Student: The target is a DUF4825 domain-containing protein from Halobacteria, with this sequence: MKRIPLDGSKETHIIFEGNIPGHLDTLNASEQRDLLTKLSNIANKDASPDAYTYEKIGNLDIFKFSKDGRIYSKVVTFVPEINPKYHIIYVLYVDEDHEYDDGKLGRFSQQAQQKLENVTDLESVEDIEAYLEANNSLTSGDLDDLLDR

The starting design is a 70-residue minibinder: KTPEEDYRELVFLVYKLMHILFIKRKKRYKKVQKQAAENKDFDMDILKAAKDNYYNIKGMYLYLKRLANQ

Here is the predicted structure of the unmutated complex.
């Protein structure tokens, strides 16, 4: 299992994949706040990802945000590999009842691998920064504003 | 919390997240549209990706904006 190191010199960005932001409305308000707060804590270096990592299945890093709620994520640390500046957390799927099946796990594991390959092919800080802009990443400041922190 | 208060908080949180993302995706799409209009050799896959990202959340954002303003 790979975790985000506690390294204050690296900026953490969160990328919600595709339509996931719209699917959060299946969660109740407490669950939404729990999910967003935990992402904010990681982005602000207030918590280690290990505090929230429930398990690693295939290429997925699965975070627990509530009793039954799970985030299918992919954590990519130290990008680019040469002169690293960033960590990226992809949010691929939000599962409110934590029922795993092989088809779902395989699909999102393949997406996680594709995300890893795409970002690790970028060799410069400038390419990573263009990539983060193109993917509309959220920063700790964006999450703080959302949560009124 | 009453069920009504919980529902209002739910709508507000999702709306705020979607607002942030909608603004970012709209800005990116407008920037890429301008680049494509100014350069005939611009990579049209970049334009398509920016367009798809913008439109995949636009409908839900506008719906949530209406709910939040009730």
């Amino acid at each position: 299992m790979k975790r985000i190191p506690l390294d204050g010199s690296k900026e953490t960005h969160i990328i919600f994949e595709g339509n996931i932001p719209g699917h959060l409305d299946t969660l109740n308000a407490s669950e939404q706040r729990d999910l967003l707060t935990k992402l904010s804590n990681i982005a602000n270096k207030d918590a280690s990802p290990d505090a929230y990592t429930y398990e690693k299945i295939g290429n997925l890093d699965i975070f627990k945000f509530s009793k039954d709620g799970r985030i299918y994520s992919k954590v990519v640390t130290f990008v680019p590999e040469i002169n690293p500046k960033y960590h990226i957390i992809y949010v691929l799927y939000v599962d409110e009842d934590h029922e795993y099946d092989d088809g779902k796990l395989g699909r999102f594991s393949q997406q996680a691998q594709q995300k890893l390959e795409n970002v690790t092919d970028l060799e410069s800080v400038e390419d990573i920064e263009a990539y983060l802009e193109a993917n509309n990443s959220l920063t700790s400041g964006d999450l703080d504003d959302l949560l009124d922190r | 919390k009453t069920p009504e208060e919980d529902y209002r908080e739910l709508v507000f949180l999702v709306y705020k997240l979607m607002h942030i993302l909608f603004i970012k995706r709209k800005k990116r799409y407008k920037k890429v549209q301008k680049q494509a209009a100014e350069n005939k050799d611009f990579d049209m896959d970049i334009l398509k990706a920016a367009k798809d990202n913008y439109y995949n959340i636009k409908g839900m954002y506008l719906y949530l904006k209406r709910l939040a303003n009730q």

How does it sit on the target?

Tutor: It has no reliable placement, so its contacts cannot be assigned. Every structure and outcome we discuss is computed, and none is measured.

Student: The first trial is Asn56Gln, in the binder's second helix. Does that make it a better or a worse binder?

Tutor: Neither; predicted binding stays comparable. Gln56 keeps the amide on a longer side chain and makes no consistent contact with the target. The starting design remains the parent sequence, meaning the best so far, on which each trial is built.

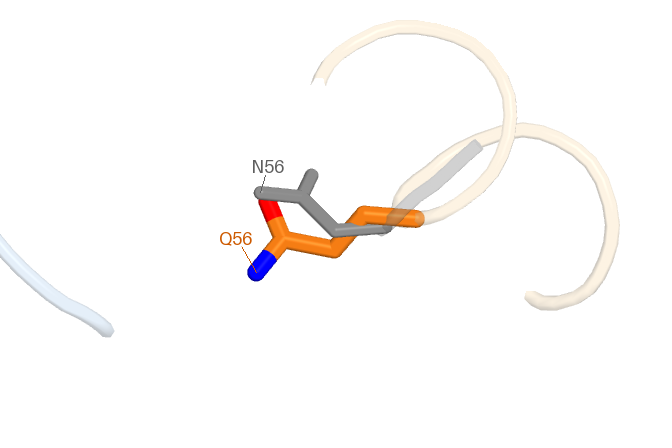
Asn56Gln, with the old binder overlaid on the new pose, the old side chain gray and the new orange; target residues, blue in close-ups, are too distant to appear here. The close-ups each come from a single predicted structure, whose polar contacts are dashed; the description keeps to bonds found in a majority of the models.

Student: Would the binder bind better or worse after Leu13Glu, in its first helix?

Tutor: Worse, the predictions suggest, so Leu13 stays. A negative charge may be unwelcome here, but there is no dependable pose to show why.

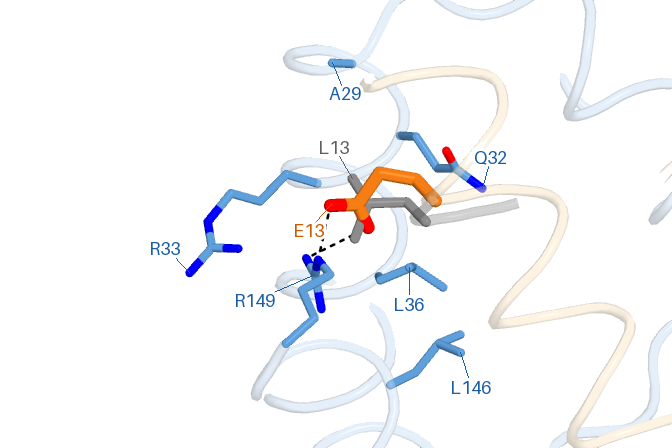
Leu13Glu beside target Ala29, Gln32, Arg33, Leu36, Leu146 and Arg149.

Student: Would Lys24Tyr, farther along that helix, be a gain or a loss for binding?

Tutor: A predicted loss. A flexible, positive side chain gives way to a neutral aromatic one, and the binder's placement remains uncertain.

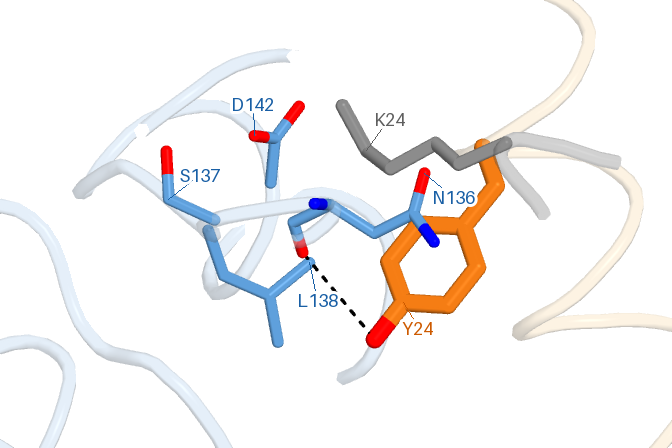
Lys24Tyr with target Asn136, Ser137, Leu138 and Asp142.

Student: Rate Asp6Trp, near the start of the first helix.

Tutor: Most likely neutral for predicted binding. Trading a small acid for a large ring does not settle the pose, and Asp6 stays.

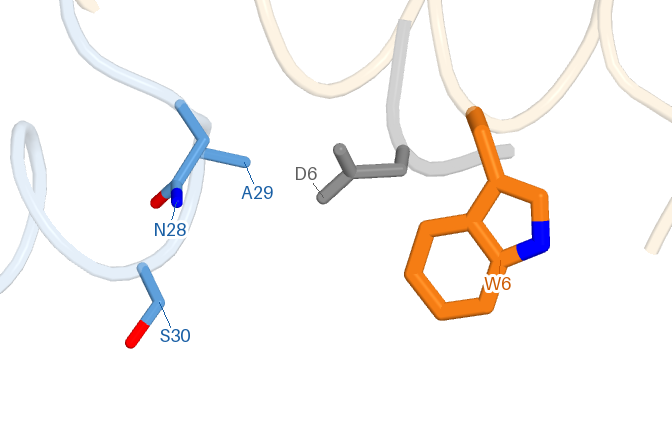
Asp6Trp near target Asn28, Ala29 and Ser30.

Student: Does Lys24His make a better or a worse binder?

Tutor: A worse one, as modelled, again without a reliable pose. Histidine, like tyrosine, is mostly uncharged, so lysine's charge may matter. Lys24 is kept.

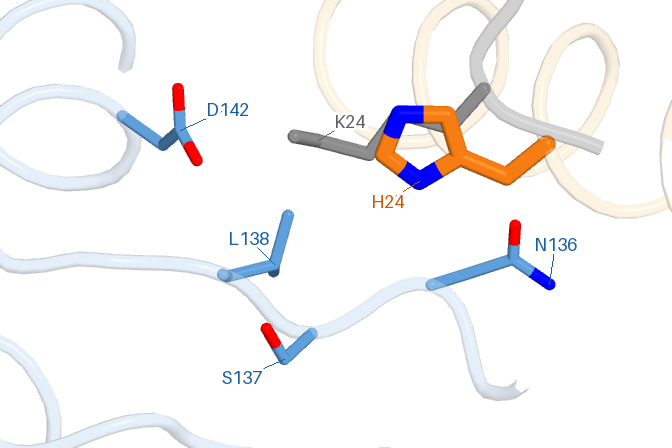
Lys24His with target Asn136, Ser137, Leu138 and Asp142.

Student: Would binding be better or worse after Ile20Glu, also in the first helix?

Tutor: It is expected to be worse, so Ile20 stays. Replacing a hydrophobic side chain with an acid could cost packing, though the placement is too uncertain to tell.

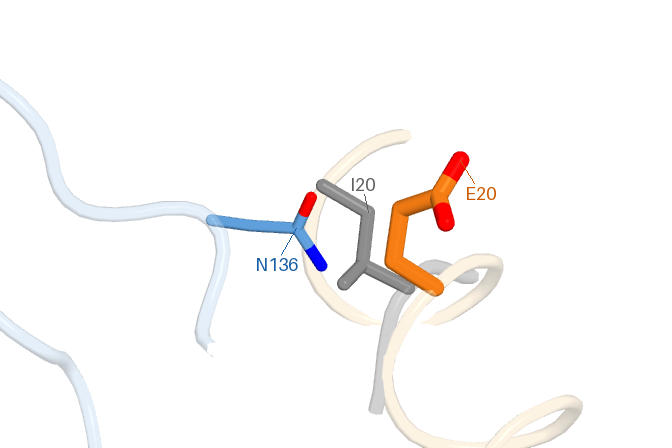
Ile20Glu near target Asn136, with the old binder overlaid on the new pose.

Student: Would Arg25Ser, in the same helix, be a gain or a loss?

Tutor: A large predicted gain, and this variant becomes the parent sequence. The binder now has a well-defined pose, with its first helix against the target. Ser25 only grazes target Asn136, which cannot explain so large a change. Perhaps arginine's bulk or charge keeps the helix from seating.

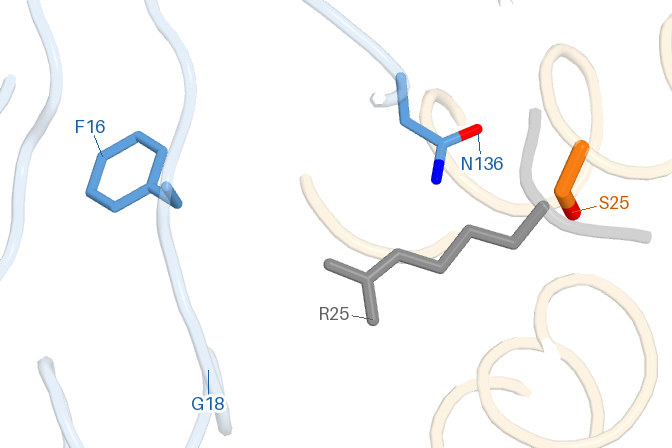
Arg25Ser with target Phe16, Gly18 and Asn136.

Student: Binder Ile57, in the second helix, just brushes target Asn136. How do you rate Ile57Leu?

Tutor: Probably neutral, by the predictions. Leu57 brushes the same residue, as one might expect of an isomer. Elsewhere, binder Leu17 gains contact with target Phe16, but the substitution is not carried forward.

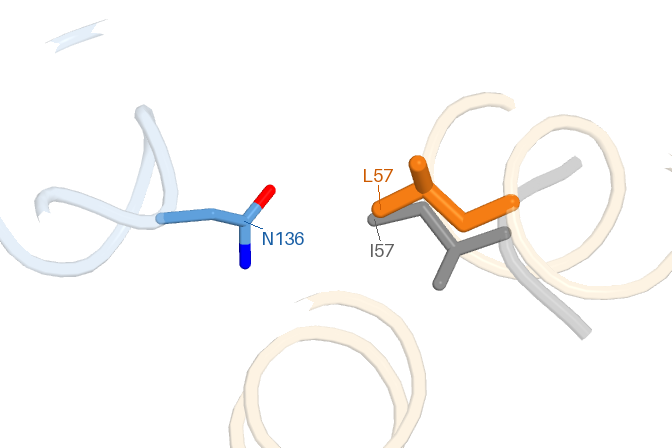
Ile57Leu beside target Asn136.

Student: Binder Leu64, also in the second helix, has no lasting contact with the target. Does Leu64Tyr make a better or a worse binder?

Tutor: A far better one in the predictions, and it is the new parent sequence. Tyr64 lies against target Gly22 and Asp25, hydrogen bonding to the Gly22 backbone and to Asp25. Its longer reach and hydroxyl probably give the second helix a polar anchor that leucine cannot offer.

The first helix adjusts too. Binder Asp6 gains a hydrogen bond to the backbone of target Ala29, and binder Leu13 leaves target Arg33 for the hydrophobic Leu36 and Leu146.

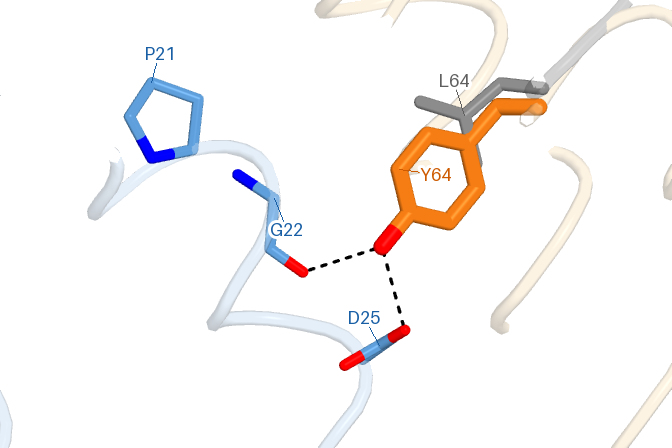
Leu64Tyr with target Pro21, Gly22 and Asp25.

Student: Binder Lys24 now rests against target Asn136 and Leu138, hydrogen bonds to the Ser137 backbone and forms a salt bridge with Asp142. Would Lys24Met be a gain or a loss?

Tutor: A loss of computed binding, so lysine stays. Met24 preserves the packing but loses both polar interactions. Binder Asp6 and Leu10 also lose contacts with target Ala29, and binder Leu13 swaps target Leu146 for Arg33. Tyrosine, histidine and methionine all fare worse here, which suggests that this site needs lysine's charged tip.

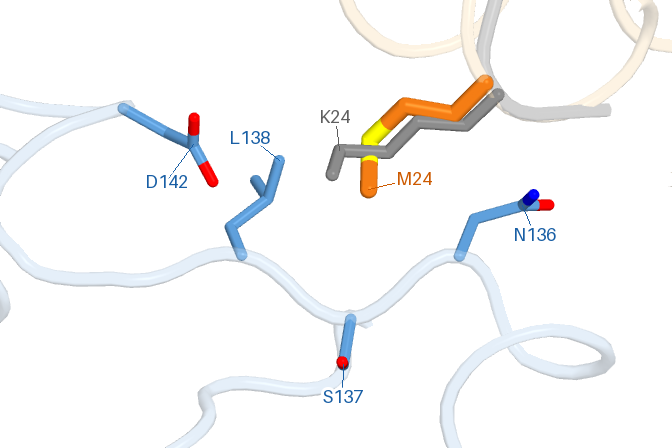
Lys24Met with target Asn136, Ser137, Leu138 and Asp142.

Student: In the first helix, binder Leu10 touches target Asp25, Asn28 and Ala29, and its backbone hydrogen bonds to Gln32. Binder Met18 sits on target Pro21. Rate Leu10Lys and Met18Phe together.

Tutor: Most likely beneficial for predicted binding, and both enter the parent sequence. Lys10 keeps the Ala29 and Gln32 contacts and exchanges its other packing for a hydrogen bond to the backbone of target Asp25. Phe18 covers target Gly22 as well as Pro21. Meanwhile, binder Tyr64 stops packing against Gly22, and binder Leu21 loses target Leu138.

A flat ring plausibly suits a proline and glycine surface, and an amine suits a backbone carbonyl. Because the substitutions come together, neither can take the credit alone.

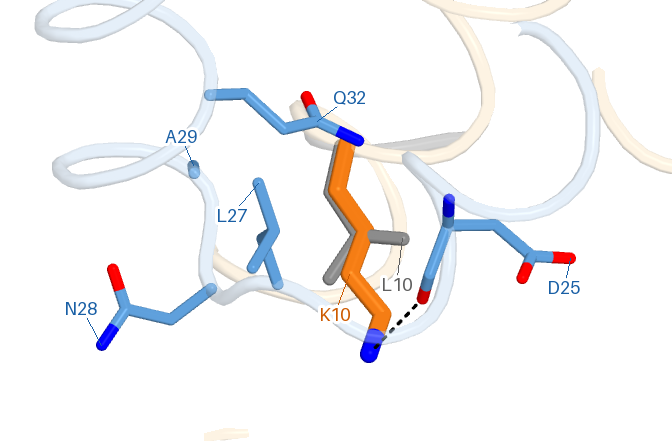
Leu10Lys with target Asp25, Leu27, Asn28, Ala29 and Gln32.

Student: Binder Leu13 nestles against target Leu36 and Leu146. Would binding be better or worse after Leu13Thr?

Tutor: Neither; it is expected to be similar, and Leu13 stays. Thr13 meets target Gln32 instead, while binder Glu9 picks up target Ala29, which may compensate. The position seems to accept a smaller neutral residue, whereas glutamate fares worse in the starting design.

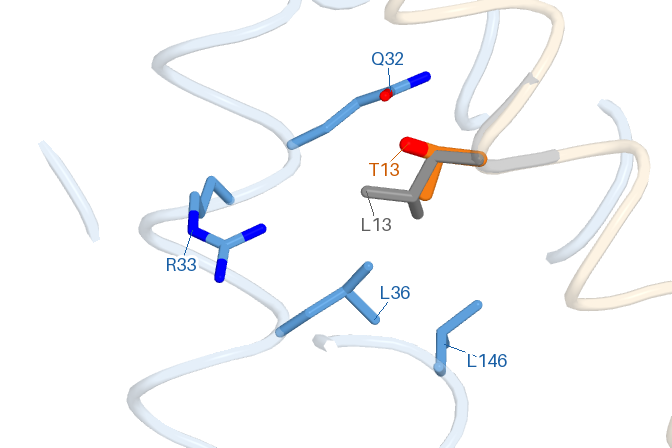
Leu13Thr with target Gln32, Arg33, Leu36 and Leu146.

Student: Binder Leu21, in the first helix, touches target Pro21. Is Leu21His a gain or a loss?

Tutor: Neither one, as modelled, so Leu21 is kept. His21 reaches target Asn136 and Leu138 as well as Pro21. Binder Leu17 shifts from target Phe16 to Leu138, while binder Lys24 loses Leu138. The contacts appear to be redistributed with no net benefit.

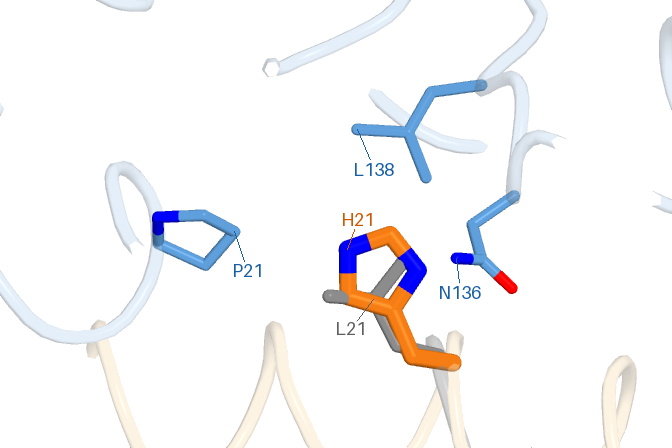
Leu21His with target Pro21, Asn136 and Leu138.

Student: Binder Lys10 has those contacts with target Asp25, Ala29 and Gln32. How do you rate Lys10Val?

Tutor: Most likely neutral for computed binding, so Lys10 remains. Val10 packs against target Asp25, Asn28, Ala29 and Gln32, keeping its backbone bond to Gln32 but lacking lysine's bond to Asp25. Binder Glu9 gains target Ala29, and binder Lys16 loses its hydrogen bond to the backbone of target Asp145. Packing can apparently stand in for lysine's polar contact. That hints that Phe18 matters in the earlier pair, without isolating its effect.

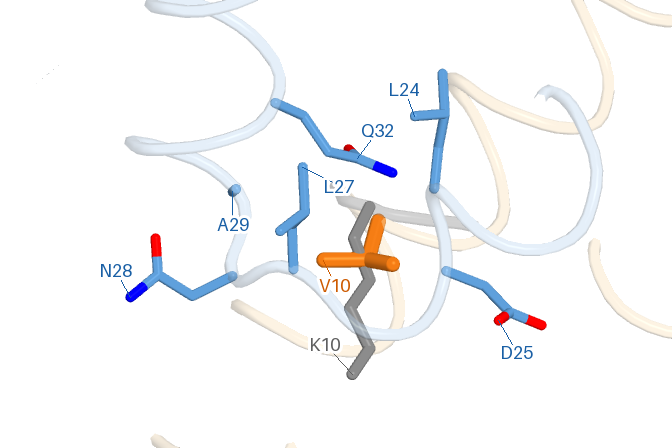
Lys10Val with target Leu24, Asp25, Leu27, Asn28, Ala29 and Gln32.

Student: Binder Lys31, late in the first helix, forms a salt bridge with target Glu133. Does Lys31Asn make a better or a worse binder?

Tutor: Neither; the prediction is comparable, and Lys31 stays. Asn31 scarcely reaches Glu133. The bridge may be dispensable because binder Arg28 also pairs with that glutamate in the parent sequence.

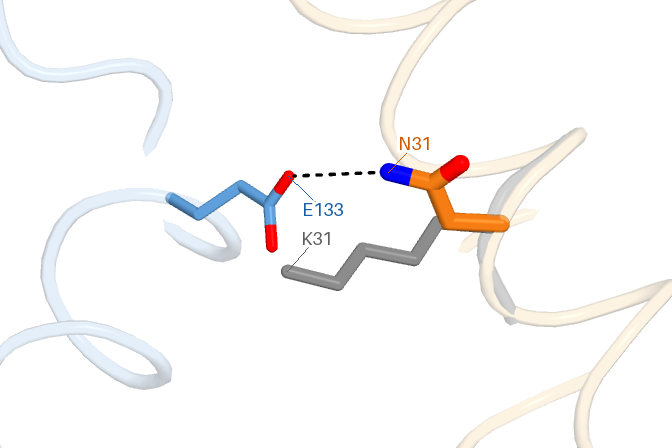
Lys31Asn beside target Glu133.

Student: Binder Asn39, in a loop, makes no consistent target contact, and Met60, in the second helix, only skims target Asn19. Would binding be better or worse after Asn39Asp with Met60Leu?

Tutor: Neither; it is predicted to be similar, and the pair is not kept. Asp39 still has no regular partner, and Leu60 likewise skims Asn19. Both positions are probably too peripheral for these substitutions to matter.

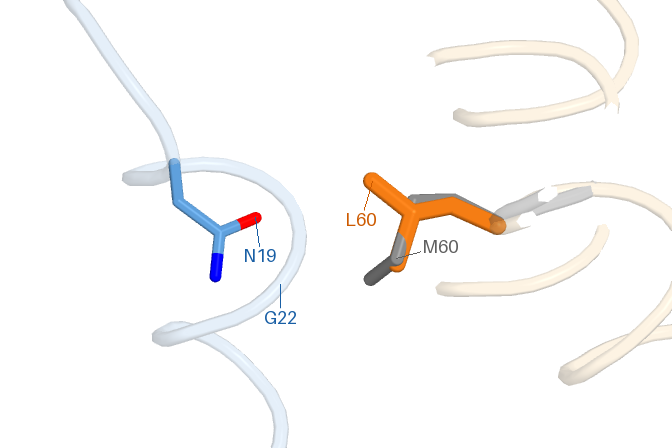
Met60Leu near target Asn19 and Gly22.

Student: Which design ranks best overall?

Tutor: The one carrying Leu10Lys, Met18Phe, Arg25Ser and Leu64Tyr. It ranks far above the start and has a confidently predicted interface.

Its sequence is: KTPEEDYREKVFLVYKLFHILFIKSKKRYKKVQKQAAENKDFDMDILKAAKDNYYNIKGMYLYYKRLANQ

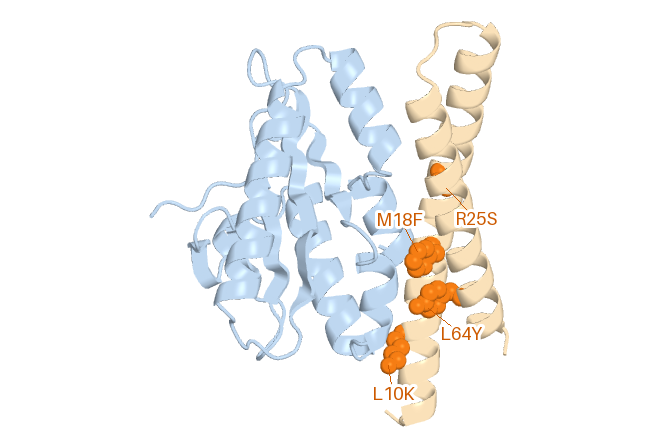
The whole final complex, with the target pale blue, the binder pale orange and the side chains that differ from the start as orange spheres.

Student: What does this target want from a binder?

Tutor: The predictions favor a long first helix with a hydrophobic middle. Binder Leu13, Val14, Leu17, Phe18, Ile20 and Leu21 cover a target surface that includes Phe16, Pro21, Leu24, Leu36 and Leu146. A small residue at binder position 25 appears to let that helix seat, and tyrosine at 64 ties the second helix to target Gly22 and Asp25.

Around that core, they favor positive side chains facing the target's acids, above all binder Lys24 with target Asp142. Binder Lys16 pairs with target Asp148, and binder Arg28 with target Glu133. Binder Asp6 and Asn53 add hydrogen bonds to the target's Ala29 backbone and Asn136, respectively.

There is latitude for valine at binder position 10, threonine at 13, histidine at 21 and asparagine at 31. The predictions argue against arginine at 25, leucine at 64 and uncharged replacements for Lys24. They also disfavor glutamate at 13 or 20, although that evidence comes from designs whose placement is uncertain.